# Fitting a minibinder to ribosomal protein uL11

How does a small helical protein grip a surface where greasy and polar groups sit side by side? This site on large ribosomal subunit protein uL11 spans loops and a helix, with proline, valine and methionine among amides and an acid. A binder must cover the nonpolar patches without stranding polar groups away from water.

Target sequence: MAKQVVAQVKLQVTGGQATPAPPVGTALGPHGVNLGQFVMQFNDRTKDMKGTTIPVIVTVYNDRSFEFILKSPPAAVLLKQAAQVAKGAANPKADKVGRVTKAQVMDIAKTKFNDMNSSSLEQACRVISGTARSMGIEVVD

Starting binder, 67 residues: SPEDESPAFLAELEAWAEGMAEEILKGEGDPEEQMERLIEKFLPQWTPRRRRMLKRRVRELIRRAQQ

Folding the sequences together gives this model.
């Protein structure tokens, strides 16, 4: 008996800290998902990503079972985290908008490459750098 | 406490209980030991009163599922 997909729900959930309360409950509850099961499985898989906002795609089947996949965090989230590390470690006098290095941009691009439409890692770096600048984050050497 | 009787808390408690009951029914070993491990793993900050409320509900769900 093949399971039939009845819904796909996209949401963002904080790693390691999901609860059945809104917004998780309001996103998944109408589809009949066992919320306690989802949050326990999600928190278990994301215990090393505590506090990080993670995009999740939940596939709901006609027998009310579910599967989910974790997507790479949005580039904006990764860039903010990298800019905070750069402020703390490399330049304690960095301005309020923050700075990231080209090496950090490369690392983010590698992490997100499979989730991007870019044809090369170099193109992916240019996209990530553009995102940083649109956020007011400087890209430095 | 009045917070432990709110509709919002009771809905959250039921969701946790349903999830834990299902996990316990799928697993092996003593249901009470499994329940304690799950509560410590996922709800370490819950008060003793909230834990008692949850355990009572989990036990009831397991009993109903086993007939």
């Amino acid at each position: 008996m093949a399971k039939q997909v009845v819904a796909q729900v996209k949401l963002q959930v904080t790693g390691g800290q999901a609860t059945p309360a809104p917004p998780v409950g309001t996103a998944l509850g109408p589809h009949g998902v066992n919320l306690g099961q989802f949050v326990m499985q999600f928190n278990d898989r994301t215990k090393d990503m505590k506090g990080t906002t993670i995009p999740v795609i939940v596939t709901v089947y006609n027998d009310r079972s579910f599967e989910f996949i974790l997507k790479s965090p949005p580039a904006a989230v990764l860039l903010k985290q990298a800019a905070q590390v750069a402020k703390g470690a490399a330049n304690p006098k960095a301005d309020k908008v923050g700075r990231v290095t080209k090496a950090q941009v490369m690392d983010i691009a590698k992490t997100k490459f499979n989730d991007m439409n870019s044809s090369s890692l170099e193109q992916a770096c240019r996209v990530i750098s553009g995102t940083a600048r649109s956020m007011g984050i400087e890209v430095v050497d | 406490s009045p917070e432990d009787e709110s509709p919002a808390f009771l809905a959250e408690l039921e969701a946790w209980a349903e999830g834990m009951a299902e996990e316990i029914l799928k697993g092996e070993g003593d249901p009470e030991e499994q329940m304690e491990r799950l509560i410590e793993k996922f709800l370490p900050q819950w008060t003793p009163r909230r834990r008692r409320m949850l355990k009572r509900r989990v036990r009831e769900l397991i009993r109903r599922a086993q007939q």

All structures and binding effects here are computed, not measured: they reflect how a structure prediction model judges the interface. Each design is compared with the template, meaning the best design so far. Changes always refer to binder residues.

## The two contacting helices

Binder E18, in helix 1, grazes target N34, while F42, in helix 2, packs against target M40 and N43. Is E18I/F42Q predicted to hold the target more tightly?

Seemingly not; its grip loosens greatly, and no reliable pose emerges. Trading an aromatic ring for an amide may remove useful nonpolar packing, though I18 could also contribute.

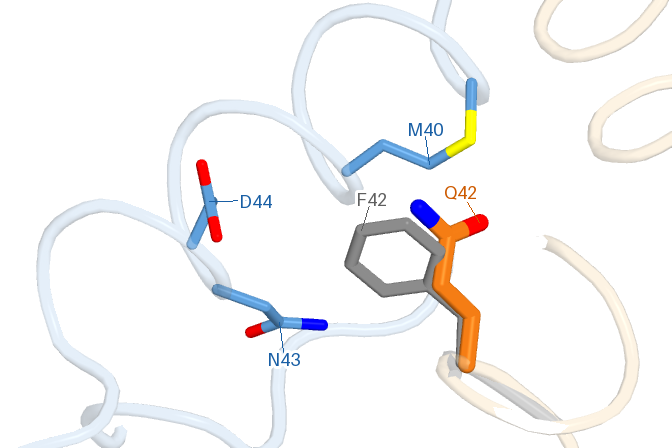
F42Q laid onto the template's pose near target M40, N43 and D44, with the old side chain gray, the new one orange and target residues blue. These views use one predicted model apiece and draw its polar contacts as dashes; the text follows the consensus of the predictions, so the two can differ.

Binder M20, in helix 1, rests on target M40; A65, in helix 3, has no lasting target contact. Should we expect M20F/A65R to bind worse than the template?

No, about the same, and the template stays. F20 still covers target M40, R65 remains uninvolved, and binder A15 picks up packing on target L35. One nonpolar contact probably just substitutes for another.

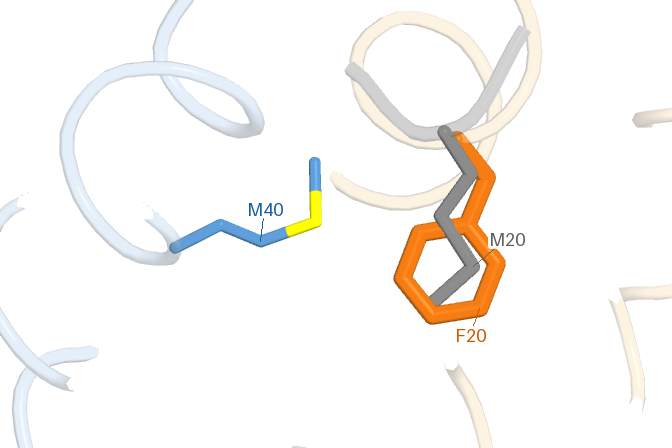
M20F beside target M40.

In helix 1, binder A15 packs on target P20 and E18 skims target N34. Does A15G/E18K affect predicted binding?

It seems to: binding improves, and this design becomes the template. G15 makes a backbone-to-backbone hydrogen bond with target G36, K18 and G19 form backbone hydrogen bonds to target N34, and W16 gains packing on target T19. Losing a methyl group plausibly lets the helix settle closer, but the two changes cannot be credited separately.

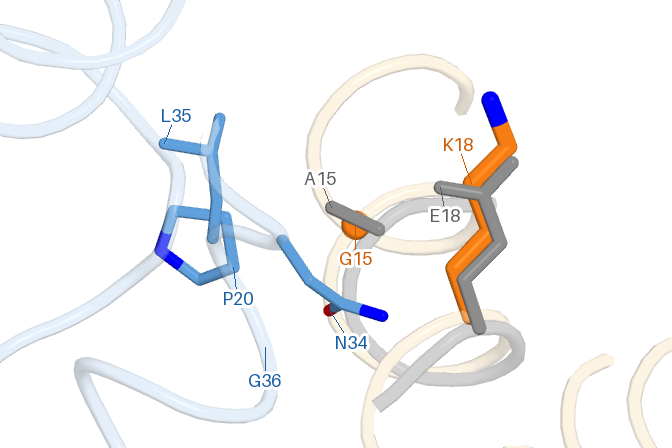
A15G/E18K with target P20, N34, L35 and G36.

Binder E12, in helix 1, lies against target P20, and F42 now spans target M40, N43 and D44. Does E12N/F42H weaken or strengthen the modelled association?

It weakens it. N12 only brushes target T19, P20 and A21, while H42 keeps just M40. Both replacements are smaller, and histidine is more polar than phenylalanine, so thinner packing is a likely cause.

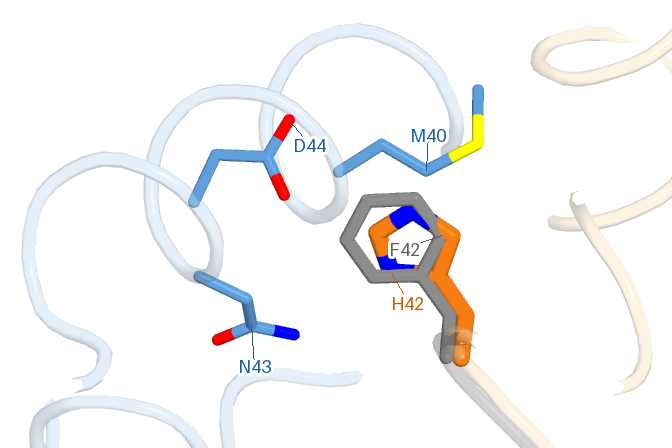
F42H with target M40, N43 and D44.

## Along the target's helix

Binder E22, in helix 1, packs on target Q37; L38, in helix 2, just reaches target M40. Is E22Y/L38N expected to hold on more tightly?

Seemingly not; its grip is far looser, with no dependable pose. Tyrosine may crowd the interface, or asparagine may disturb the binder's own packing where leucine used to sit.

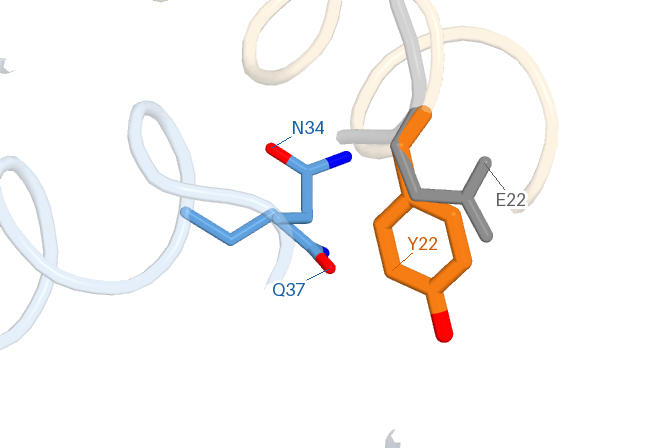
E22Y laid onto the template's pose near target N34 and Q37.

Binder L38 and F42 both face target M40, the first marginally and the second closely. Should L38K/F42Q be expected to bind worse?

Yes, far worse, and the model cannot place it with confidence. A charge and an amide replace two nonpolar groups, which probably leaves the methionine poorly covered.

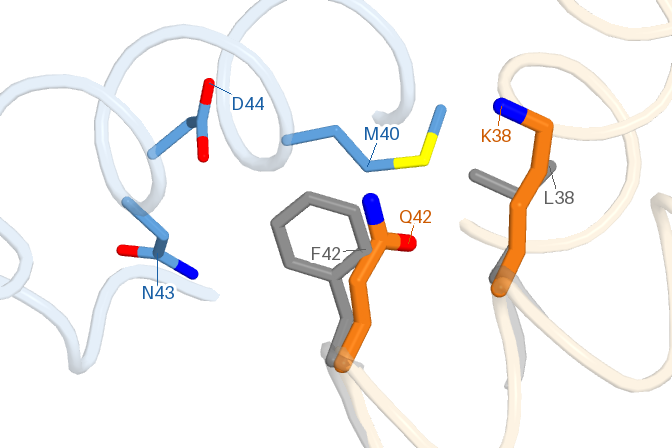
L38K/F42Q laid onto the template's pose near target M40, N43 and D44.

Binder E22 rests on target Q37, and its neighbour E23 lightly touches target Q37 and M40. Does E22K/E23K alter predicted binding?

It seems to: binding weakens sharply. Yet K22 still packs on target Q37 and K23 packs on target M40, so the contacts do not explain the loss. Reversing two charges near binder K18 and K26 might strain the helix.

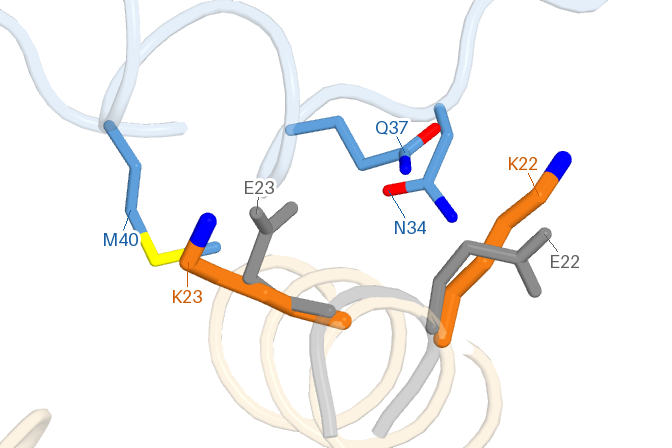
E22K/E23K with target N34, Q37 and M40.

Binder E22 packs on target Q37, which K26, a turn further along helix 1, only grazes. Does E22D/K26E weaken or strengthen the computed association?

It weakens it. D22 hydrogen-bonds to target N34 and E26 to target Q37, but E12 loses its packing on target P20 and K18 its backbone bond to target N34. New hydrogen bonds apparently can cost more elsewhere than they return.

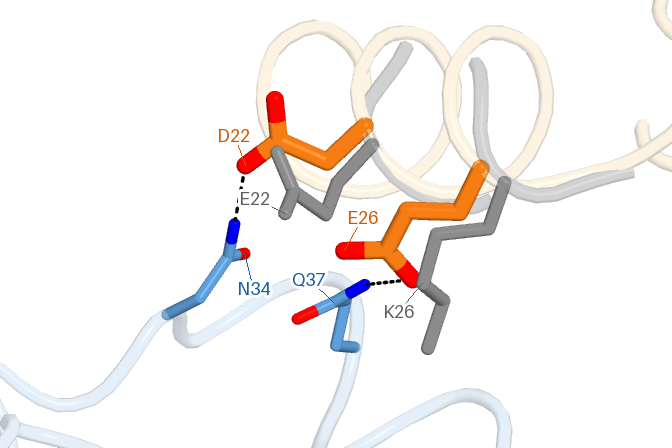
E22D/K26E with target N34 and Q37.

Binder M20 lies on target M40, and E22 on target Q37. Is M20V/E22A predicted to hold on more tightly?

Seemingly yes, and it becomes the template, keeping G15 and K18. V20 hardly reaches target M40, A22 still packs on target Q37, and binder E23 gains a hydrogen bond to that glutamine. Shorter side chains may let E23 meet its partner, although neither change is tested alone.

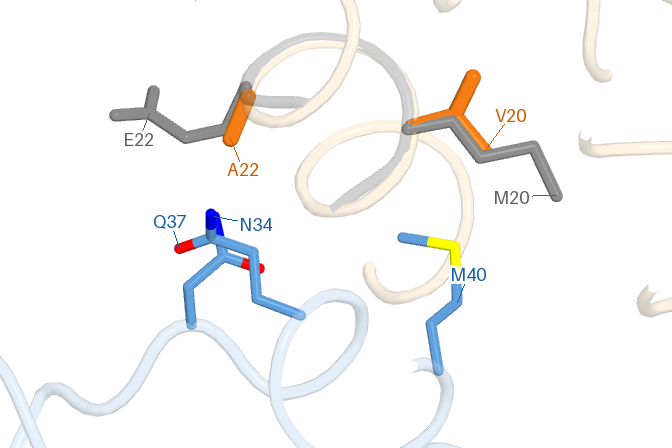
M20V/E22A with target N34, Q37 and M40.

## Around the target's methionine and proline

Binder W16, in helix 1, spans target T19, P20, V39 and M40, while F42 covers target M40, N43 and D44. Should we expect W16F/F42W to bind worse?

Yes, much worse, with no trustworthy pose. Both positions remain aromatic, so shape probably matters: phenylalanine may underfill one space, or tryptophan overfill the other.

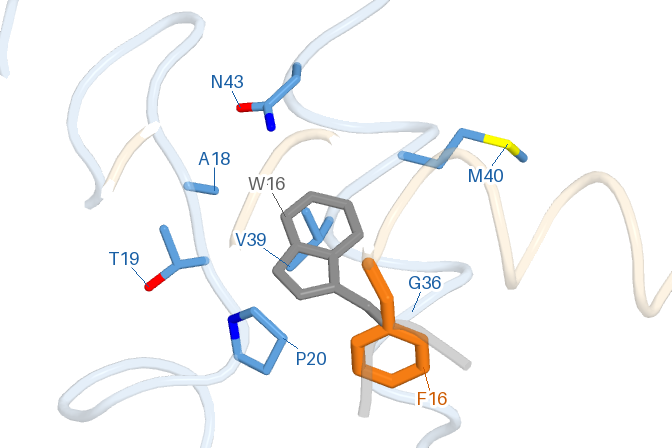
W16F with nearby target residues, including T19, P20, V39 and M40.

Binder V20 and L38 each make only glancing contact with target M40. Does V20I/L38F affect modelled binding?

It seems to: binding weakens greatly. Both new residues pack on target M40, but F42 loses contact with target D44. Since a large residue at 20 was tolerated earlier, crowding by F38 or by the pair is a plausible cause.

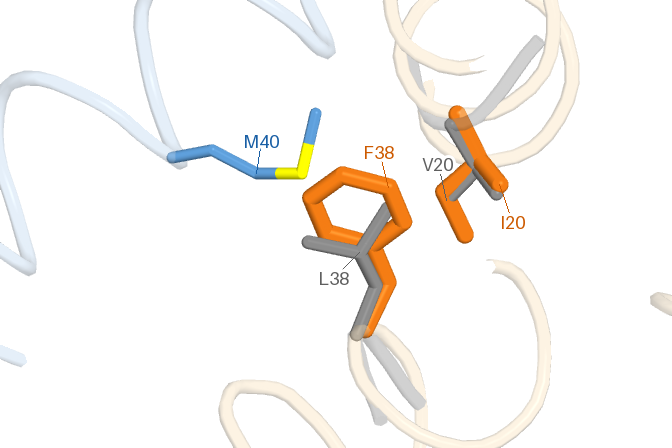
V20I/L38F beside target M40.

In this template, binder E12 merely skims target T19, P20 and A21, and A22 packs on target Q37. Does E12N/A22Q weaken or strengthen the predicted association?

It weakens it greatly. The new residues touch the same partners, but W16 loses its packing on target T19. The helix may shift, though that modest difference hardly explains so large a drop.

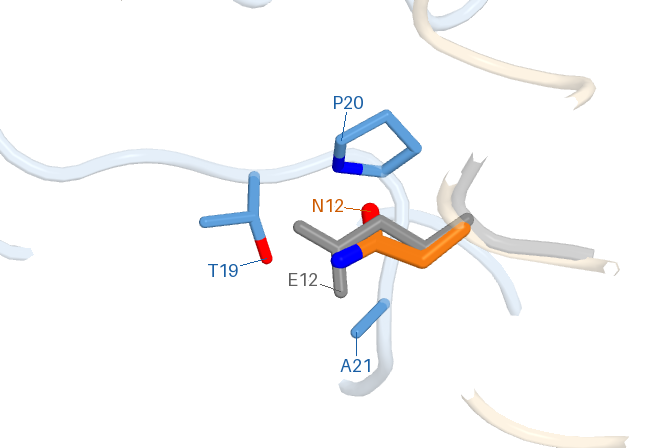
E12N with target T19, P20 and A21.

## Backbone contacts and polar partners

Binder G15 hydrogen-bonds backbone to backbone with target G36, and K41, in helix 2, forms a salt bridge with target D44. Is G15L/K41N expected to hold on more tightly?

Seemingly not; its grip loosens drastically and the pose becomes uncertain. Leucine probably keeps the backbones apart, and neutral asparagine cannot form the salt bridge. Either could account for the result.

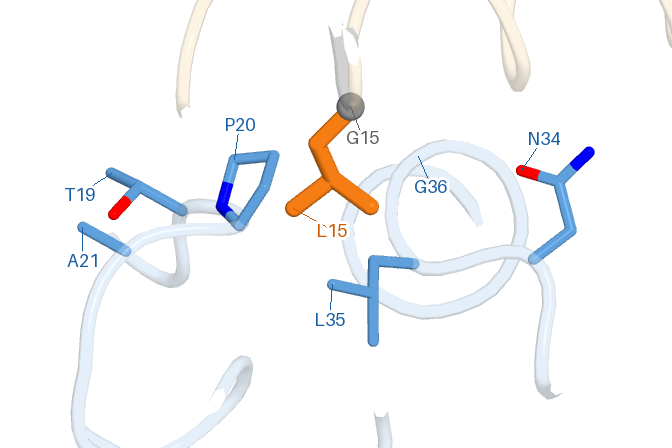
G15L laid onto the template's pose near target P20, N34, L35 and G36.

Binder K18 has a backbone hydrogen bond to target N34, and F42 lies across target M40, N43 and D44. Should K18R/F42L be expected to bind worse?

Yes, far worse, with no reliable placement. Arginine preserves the charge, so suspicion falls on leucine, which is nonpolar but lacks a flat ring. The pairing leaves that unproven.

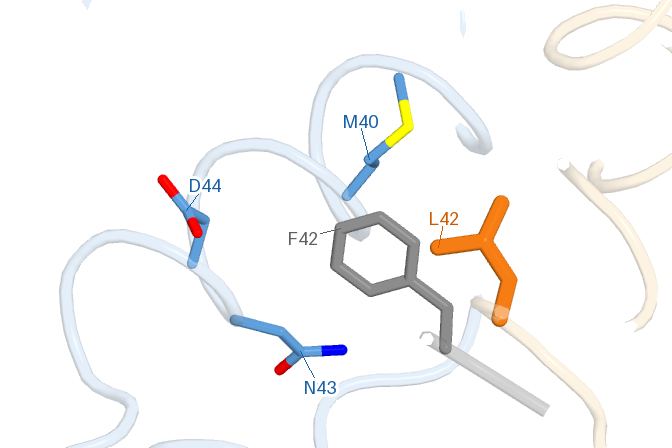
F42L with target M40, N43 and D44.

Binder G19, in helix 1, makes a backbone hydrogen bond to target N34, while K41 pairs with target D44. Does G19H/K41Y affect computed binding?

It seems to: binding weakens severely, and no convincing pose remains. A ring at 19 likely obstructs the close approach that glycine allows, and tyrosine gives up the charge pair.

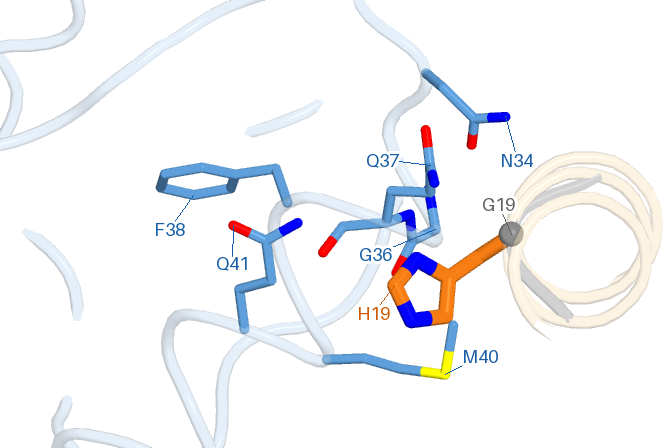
G19H laid onto the template's pose near target N34, G36, Q37 and M40.

Binder E23 hydrogen-bonds to target Q37 and packs on target M40; F42 covers target M40, N43 and D44. Does E23L/F42H weaken or strengthen the modelled association?

It weakens it greatly. L23 and H42 both pack on target M40, but the other contacts disappear. Covering the methionine is apparently insufficient without engaging the polar residues around it.

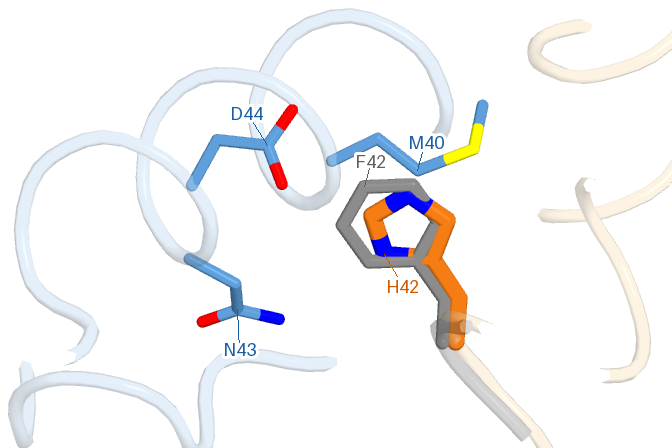
F42H beside target M40, N43 and D44.

Binder E12 brushes target T19, P20 and A21, and G15 meets the backbone of target G36. Is E12W/G15I predicted to hold on more tightly?

Seemingly not; its grip is much looser, and the model finds no firm pose. As with leucine, bulk at 15 probably blocks the backbone contact, though W12 may also crowd the target's loop.

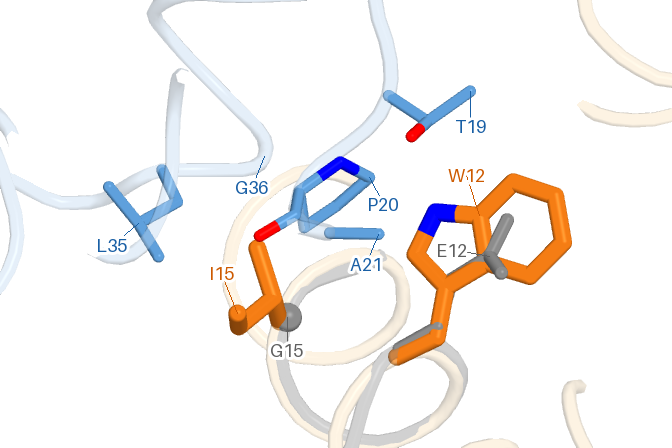
E12W/G15I laid onto the template's pose near target T19, P20, A21, L35 and G36.

Binder K18 makes its backbone bond to target N34, while E23 bonds to target Q37 and rests on target M40. Should we expect K18E/E23N to bind worse?

Yes, worse than the template. E18 retains the backbone bond, which therefore does not require lysine, but N23 only grazes target Q37 and M40. Asparagine is probably too short, though the charge reversal at 18 may contribute.

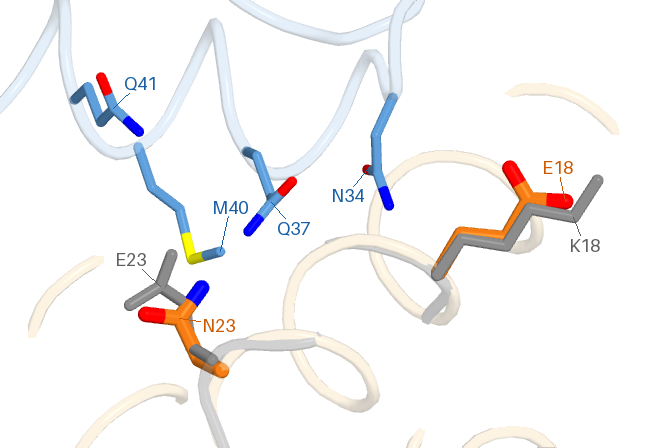
K18E/E23N with target N34, Q37, M40 and Q41.

## What this surface asks of a binder

The best design is A15G/E18K/M20V/E22A. It is predicted to bind better than the starting binder, with a confidently modelled interface.

Final sequence: SPEDESPAFLAELEGWAKGVAAEILKGEGDPEEQMERLIEKFLPQWTPRRRRMLKRRVRELIRRAQQ

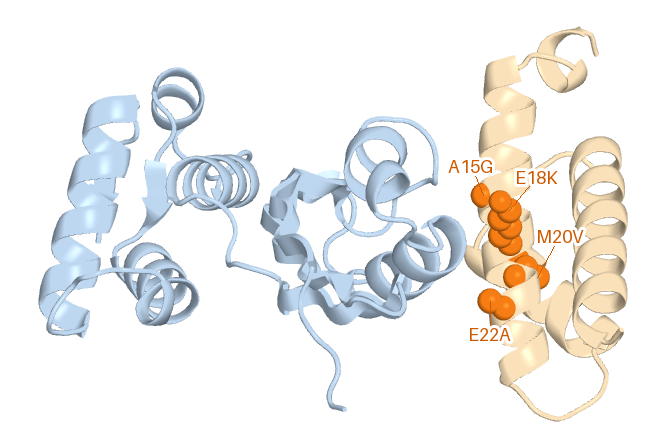
The final complex, with the target pale blue, the binder pale orange and side chains that differ from the start as orange spheres.

Because every change comes paired with another, preferences at single positions are inferences. The predictions favor a binder whose first helix lies close to the target, with glycine at 15 and 19 allowing backbone hydrogen bonds to target G36 and N34. K18 adds another backbone bond to target N34, and compact V20 and A22 accompany a glutamate at 23 long enough to reach target Q37 and M40.

They also favor two particular rings on the binder: W16 across target T19, P20, V39 and M40, and F42 across target M40, N43 and D44. Beside the latter, binder K41 supplies a positive charge for target D44.

The predictions argue against bulk at binder positions 15 and 19, lysines at both 22 and 23, and replacing W16, E23, L38, K41 or F42. Extra packing or hydrogen bonds offer no expected gain when they disturb the contacts already in place.